# Designing a nanobody against a Sel1 repeat protein

The target was a Sel1 repeat family protein from Gammaproteobacteria.

Target sequence: MLERMSLLRNDPDDARRLFERARTGDVDAQYALGLSYAEGRGVAINEAKSYFWLSQACAQGDAEANILRNIVARDMSETDFQQARRLCDTPDYIRRIEF

Starting nanobody, numbered sequentially along the chain: QVQLQESGGGLVQAGGSLRLSCAASGGDLIIVSMAWFRQAPGKAREFAAGISLISGGTDYEDSVKGRFTISRDNAKNTMYLQMNSLKPEDTAVYYCAATTRILGRSLSPESDFEYWGKGTQVTVSS

Predicted complex (target, then binder):
Amino acid sequence: MLERMSLLRNDPDDARRLFERARTGDVDAQYALGLSYAEGRGVAINEAKSYFWLSQACAQGDAEANILRNIVARDMSETDFQQARRLCDTPDYIRRIEF
Amino acid sequence: QVQLQESGGGLVQAGGSLRLSCAASGGDLIIVSMAWFRQAPGKAREFAAGISLISGGTDYEDSVKGRFTISRDNAKNTMYLQMNSLKPEDTAVYYCAATTRILGRSLSPESDFEYWGKGTQVTVSS
Repeated sequence: MLERMSLLRNDPDDARRLFERARTGDVDAQYALGLSYAEGRGVAINEAKSYFWLSQACAQGDAEANILRNIVARDMSETDFQQARRLCDTPDYIRRIEF
Repeated sequence: QVQLQESGGGLVQAGGSLRLSCAASGGDLIIVSMAWFRQAPGKAREFAAGISLISGGTDYEDSVKGRFTISRDNAKNTMYLQMNSLKPEDTAVYYCAATTRILGRSLSPESDFEYWGKGTQVTVSS
């Protein structure tokens, strides 16, 4: 089982604060924001954004983010998955992605 | 194959408390959500409480909100349901359920759950 547990409230202000931290490279915020998009906590469910933010945490060596990312990807259509991959591969997209 | 074993059921007087446990074992898959369902005599099985094992987010049926608390101990691979202020209408067989799919912020139908325990009887007397 995944051992990391973030207590995520269904609160848009909490999710926005996570977004602000995630953009600065905070790996724990990247994980929590990815999870927020996967479960719809403080934001509407968005699998592509979930995959993107979890991928940022993976790039920093976060093994639990990799596990969660694979779970998220399992339910994505091939089209949505390829789009999420393209965003991950776009240089500097982290600076353009919107909340 | 994931196996779920409930325990903690029994007979209790109205106003009393019980704590149900569900131990998970086996399987190579990561369980990401768990829930308690209950089935009263002659009725359909209904969602009572659920928890995301990854976010800690919880959901409750309206009739149990404020009285039941779902929780998990990751170190023990065990889910709990603390049931307080029990009423005769809480009498049911309680089932532990689990899934490998991420569920959203809504009450989940039983079809969303892949693994089920055999159930534990809870009886609340007047």

All structures and binding outcomes described here were predicted by computation, and none was measured in an assay.

## The CDR1 and CDR2 loops

Trial 1 combined Ile30→Glu in the binder's CDR1 with Ile54→Arg in CDR2, and predicted affinity decreased sharply. Ile54 had packed against target Leu2 and Leu35, while Ile30 had brushed Met1, Leu2, Ile67 and Ile71. Placing charges against these nonpolar groups was probably costly, although the variant could not be placed reliably on the target and neither edit was tested alone.

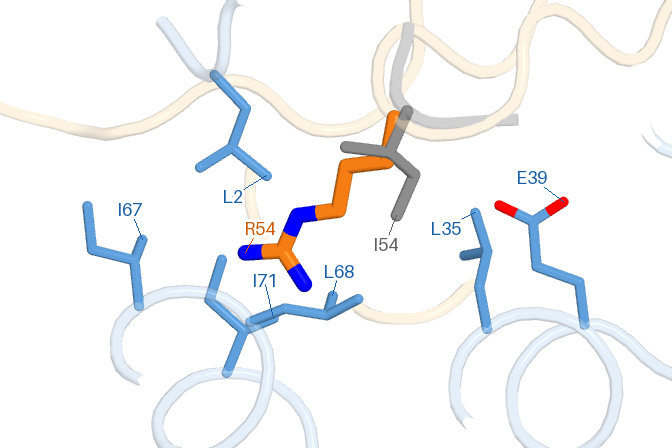
Ile54→Arg, laid onto the earlier design's pose near target Leu2, Leu35 and Leu68, with the old side chain gray, the new one orange and target residues blue. Each close-up shows one of several predicted models, with close polar atoms joined by dashes; the text goes by what most predictions agree on, which may be fewer bonds.

Trial 2, Val32→Ala in CDR1 with Gly57→Ala in CDR2, was predicted to impair binding. Val32 had lightly touched target Ile71, and Gly57 had grazed target Arg41. One edit trimmed a nonpolar side chain and the other restricted a flexible backbone position. Either might have disturbed a loop, but the modelled pose was too uncertain to tell.

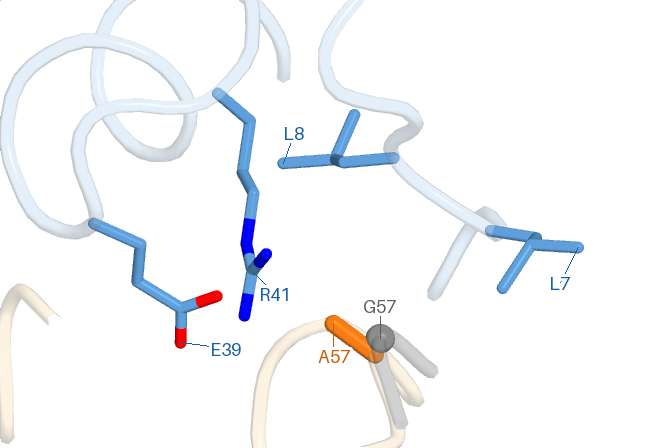
Gly57→Ala beside target Leu7, Leu8, Glu39 and Arg41.

In trial 3, Asp28→Thr in CDR1 and Leu53→Trp in CDR2 came out behind in the prediction. Neither original residue had held a steady contact with the target, and the variant had no dependable pose, so contacts did not explain the loss.

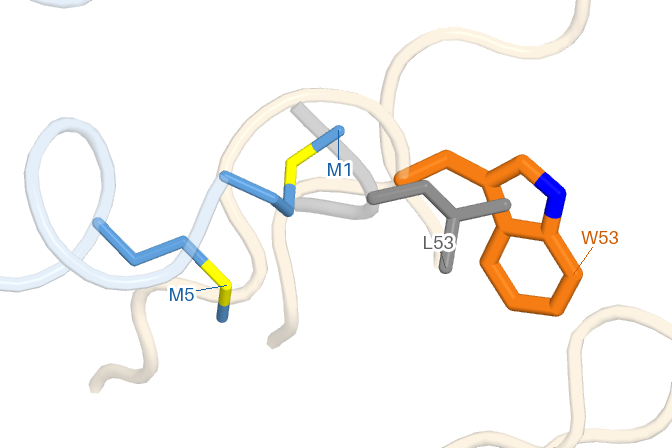
Leu53→Trp near target Met1 and Met5.

The single CDR2 edit of trial 4, Ser55→Phe, was predicted to be strongly deleterious. Ser55 had formed a backbone-to-backbone hydrogen bond with target Leu8, packed against Leu8 and Leu35, and hydrogen-bonded to Glu39. Phenylalanine has no hydroxyl to offer a carboxylate, and its ring probably needed more room than the site allowed. No convincing pose emerged.

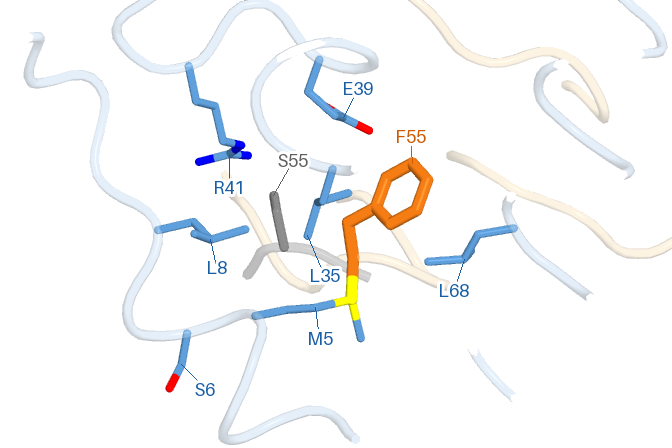
Ser55→Phe among target residues including Leu8, Leu35, Glu39 and Arg41.

## Around the target's helices and Glu39

Trial 5 paired Val32→Thr with Ile102→Thr in CDR3 and was predicted to be harmful. Ile102 had packed against Ala38, Leu68 and Ile71 on the target's helices, with Val32 at the edge of Ile71. Threonine keeps the branched shape of these residues but brings a hydroxyl, which plausibly suited that nonpolar surface poorly. The variant's placement was unreliable, and the edits could not be separated.

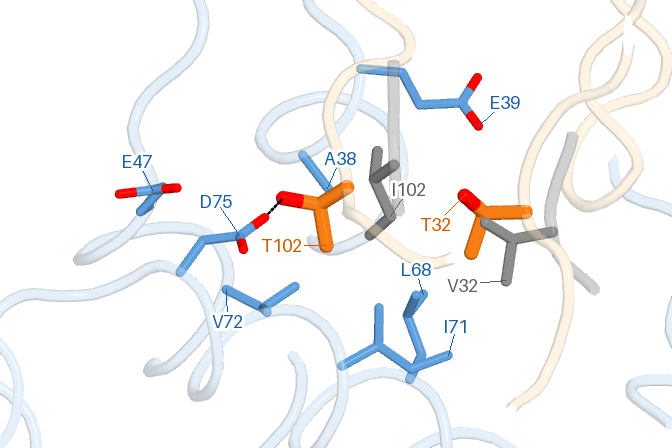
Ile102→Thr and Val32→Thr, with target residues including Ala38, Leu68, Ile71 and Val72.

With Ser52→Asn and Leu53→Ile in CDR2, trial 6 fell far behind in the prediction. Ser52 had hydrogen-bonded to target Glu39, whereas Leu53 had lacked a lasting contact. Asparagine can also donate a hydrogen bond, but its longer reach may have been unsuitable here. Without a trustworthy pose, an effect of isoleucine on the loop remained possible too.

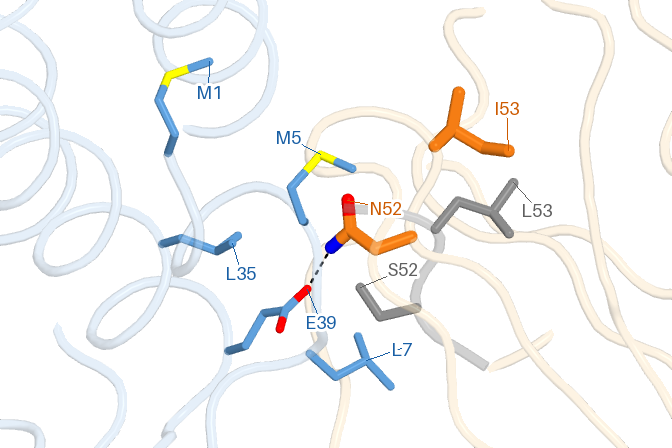
Ser52→Asn and Leu53→Ile near target Met1, Met5, Leu35 and Glu39.

Trial 7 tested Val32→Ala alone, and predicted affinity decreased. This edit was therefore enough to produce a loss like that of trial 2, leaving the effect of Gly57→Ala unknown. The variant again had no reliable pose. Since Val32 had only skimmed target Ile71, it may have mattered more as a support for the binder's loops than as a contact.

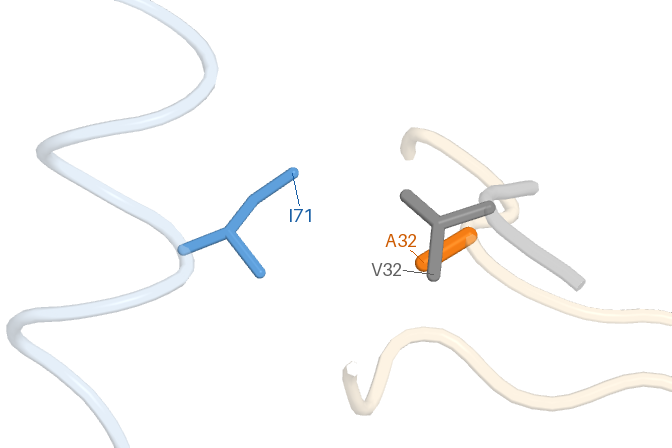
Val32→Ala beside target Ile71.

In trial 8, Ser55→Ala together with Gly104→Asp in CDR3 was predicted to impair binding severely. Alanine removed the hydroxyl available to target Glu39. Gly104 had lain lightly against target Glu39 and Ile45, so aspartate may also have brought two negative charges together. Both explanations were plausible, but the model settled on no clear pose.

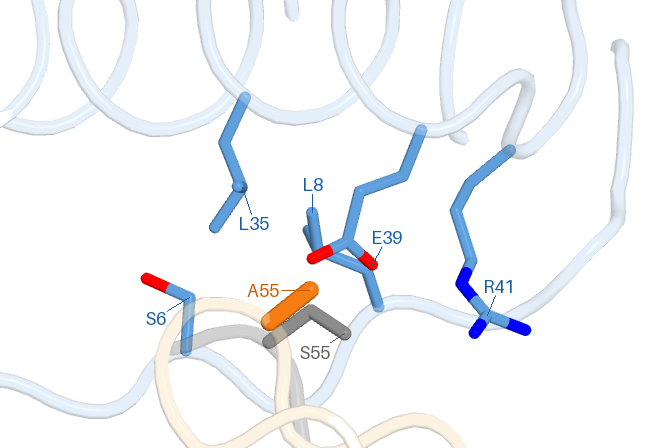
Ser55→Ala, laid onto the earlier design's pose near target Leu8, Leu35 and Glu39.

Trial 9 introduced Ser55→Asp and, in CDR3, Thr100→Ala, and predicted affinity dropped steeply. Aspartate put a carboxylate where serine had hydrogen-bonded to target Glu39, inviting repulsion. Thr100 had made a backbone hydrogen bond to target Arg74, which alanine could in principle retain. That made position 55 the likelier cause, although the uncertain pose could not confirm it.

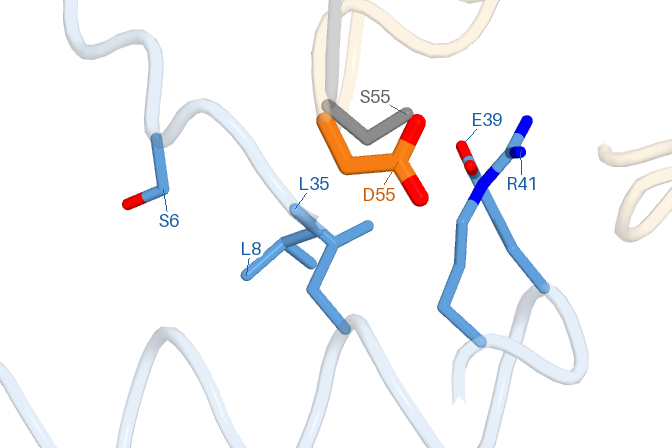
Ser55→Asp, laid onto the earlier design's pose near target Leu8, Glu39 and Arg41.

Ile31→Val in CDR1 and Gly56→Trp in CDR2, the edits of trial 10, were predicted to be deleterious. Ile31 had made no persistent contact, and Gly56 had just reached target Ser6 and Leu7. A bulky indole next to Ser55 may have crowded or reshaped the loop, but no reliable complex was obtained to show this.

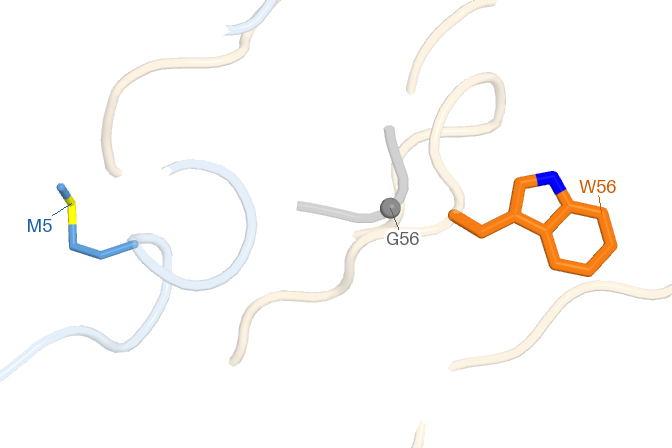
Gly56→Trp near target Met5.

## CDR3 near Arg41 and CDR2 near Leu35

Trial 11 changed CDR3 with Gly104→Glu and Arg105→Leu, and it came out behind in the prediction. Arg105 had packed against target Asn10 and Arg41, a polar loop surface to which a leucine side chain offers no hydrogen bonds. As in trial 8, an acid also replaced the glycine near target Glu39. Either change could have contributed, and the variant's pose was unresolved.

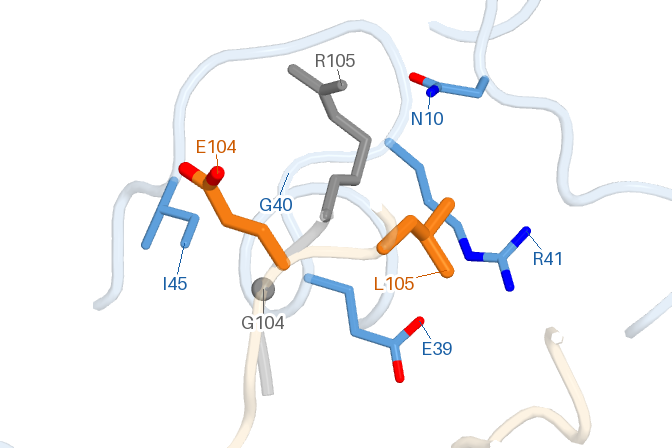
Arg105→Leu and Gly104→Glu near target Asn10, Glu39, Arg41 and Ile45.

Trial 12, Arg101→Phe with Arg105→Gln, was predicted to be very harmful. Arg101 had made slight contact with target Asp75, and phenylalanine removed a positive charge near that acid. Glutamine kept position 105 polar but shortened its reach toward target Asn10 and Arg41. No dependable pose showed which change mattered more.

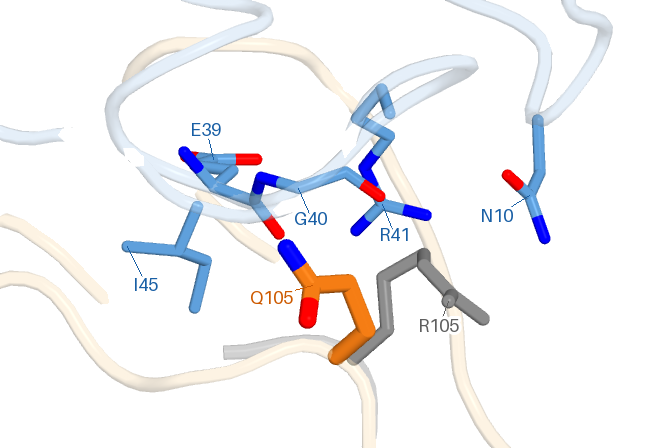
Arg105→Gln, laid onto the earlier design's pose near target Asn10, Gly40 and Arg41.

Trial 13 brought together Ile30→Ala and Ser55→Thr, and predicted affinity decreased greatly. Alanine shortened the side chain that had grazed target Met1, Leu2, Ile67 and Ile71. Threonine preserved a hydroxyl for target Glu39, but its extra methyl may have crowded Leu8 or Leu35. The pose was uncertain and the edits inseparable, yet every variant lacking Ser55 had fared much worse in the prediction.

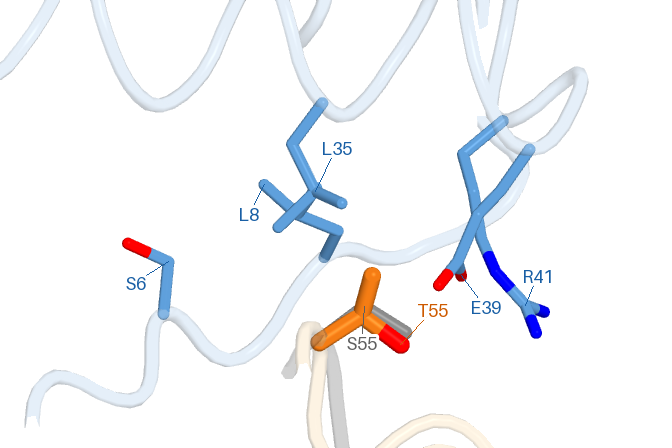
Ser55→Thr, laid onto the earlier design's pose near target Leu8, Leu35 and Glu39.

In trial 14, Ile54→Leu alone was predicted to improve binding greatly, and this variant replaced the starting design as the incumbent. Leu54 packed against target Leu2 and Leu35, just as isoleucine had, so the contact partners did not explain the gain. Leucine is equally large and nonpolar but branches one carbon farther from the backbone, which may have allowed a better fit or a more relaxed loop.

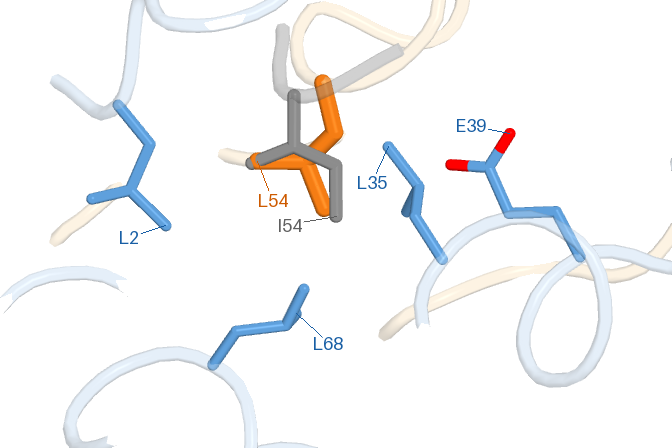
Ile54→Leu among target Leu2, Leu35, Glu39 and Leu68.

## The rim, from Gly40 to Asp75

Trial 15 added Leu53→Phe and Arg105→His to the Leu54 design and was predicted to be beneficial, so both edits were carried forward. In the previous incumbent, Arg105 had packed against target Asn10 and Arg41, close to the latter's like charge. His105 instead formed a backbone-to-backbone hydrogen bond with target Glu39 and a hydrogen bond to the backbone of Gly40.

Position 53 exchanged the packing it had by then acquired on target Met1 for a light touch on Leu2, and binder Ile102 gained packing on target Val72. Relief of charge repulsion may have helped, but neither edit could be credited alone.

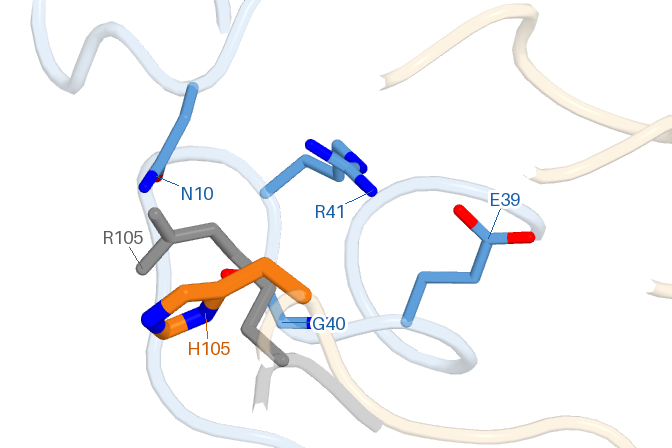
Arg105→His near target Asn10, Glu39, Gly40 and Arg41.

Trial 16 made His105→Arg and Leu107→Phe in CDR3. Predicted affinity increased, and the variant became the incumbent. The restored arginine lost the backbone bond to target Glu39, but it hydrogen-bonded to the Gly40 backbone and packed against Asn10 and Gly40, without its earlier close approach to Arg41. Phe107 grazed target Arg41, where leucine had made no steady contact, and binder framework residue Asn74 gained packing on target Met1.

Histidine was thus not required for a favorable prediction. The surrounding residues may have determined how well arginine sat at position 105, although the paired edits left the source of the gain open.

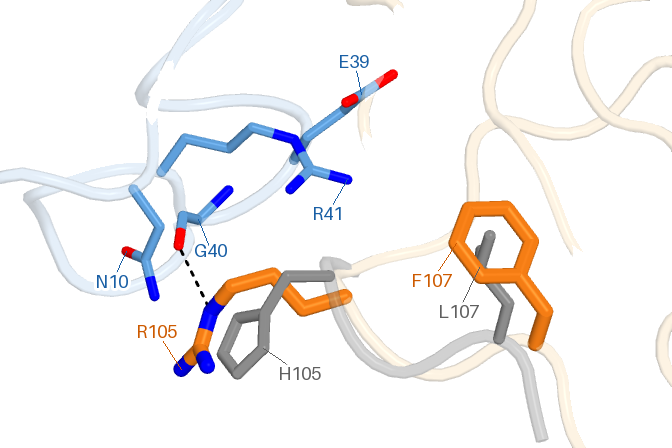
His105→Arg and Leu107→Phe near target Asn10, Glu39, Gly40 and Arg41.

Thr100→Asp and Arg101→His, in trial 17, were predicted to be neutral together, and the incumbent was retained. Asp100 kept the backbone hydrogen bond to target Arg74 and added a salt bridge with it. His101 replaced the salt bridge that Arg101 now made to target Asp75 with a hydrogen bond and packing. Binder Arg72 also gained a hydrogen bond to the backbone of target Ser6. Gaining one ion pair while losing another may have left the balance unchanged.

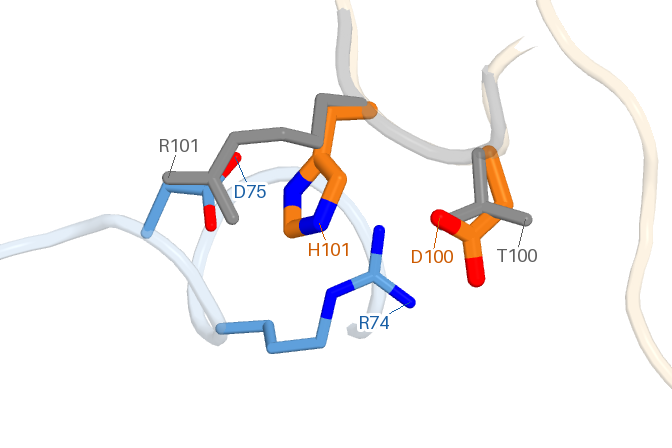
Thr100→Asp and Arg101→His beside target Arg74 and Asp75.

Trial 18 made the single edit Arg105→Gly, which was predicted to impair binding, and the incumbent stayed. The packing on target Asn10 and Gly40 and the hydrogen bond to the Gly40 backbone disappeared, leaving only a faint contact with Glu39. The side chain's contacts therefore appeared to be worth more than any benefit of removing its charge, though glycine may also have loosened the loop.

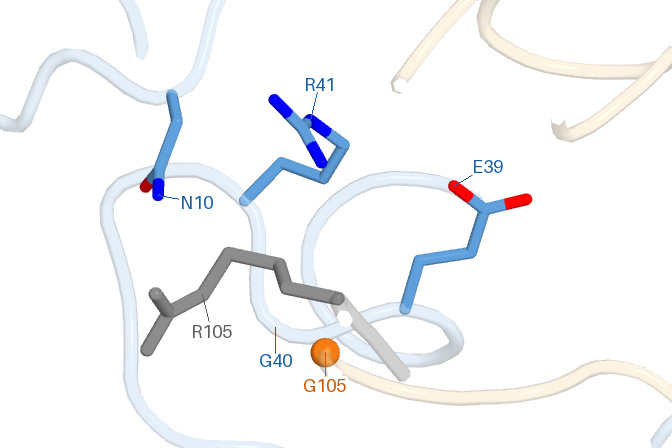
Arg105→Gly near target Asn10, Glu39, Gly40 and Arg41.

## What this target wants from a binder

The best design overall came from trial 16. It differed from the start by Leu53→Phe, Ile54→Leu and Leu107→Phe, had a confidently modelled interface, and came out far ahead of the starting nanobody in the prediction.

Final nanobody sequence: QVQLQESGGGLVQAGGSLRLSCAASGGDLIIVSMAWFRQAPGKAREFAAGISFLSGGTDYEDSVKGRFTISRDNAKNTMYLQMNSLKPEDTAVYYCAATTRILGRSFSPESDFEYWGKGTQVTVSS

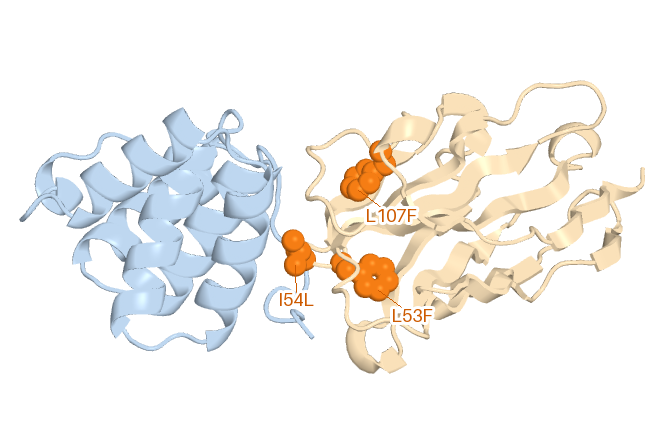
The whole final complex, with the target pale blue, the binder pale orange and side chains that differ from the start as orange spheres.

The predictions favored nonpolar side chains against the target's nonpolar surfaces: binder Leu54 on Leu2 and Leu35, Ile102 on Ala38, Ile71 and Val72, and Ile30 on Ile71. Shape mattered too, since leucine in place of isoleucine at position 54 gave the only isolated gain. Valine was preferred to alanine at binder position 32. Phe53 and Phe107 belonged to favorable pairs, but their separate worth was unknown.

Target Glu39 was served by small hydroxyl side chains at binder positions 52 and 55. In the final model, Ser55 also hydrogen-bonded to target Arg41 and paired its backbone with that of Leu8. At the rim, the predictions favored a side chain at binder position 105 able to hydrogen-bond to the backbone of target Gly40, as arginine and histidine did. Binder positions 100 and 101 tolerated a different polar pairing with target Arg74 and Asp75.

The predictions argued most directly against phenylalanine at binder position 55, alanine at 32 and glycine at 105. On the weaker evidence of paired edits, they also disfavored other replacements of Ser52 or Ser55, polar or charged groups at the nonpolar contacts, acids at positions 55 and 104 near target Glu39, and tryptophan at 53 or 56.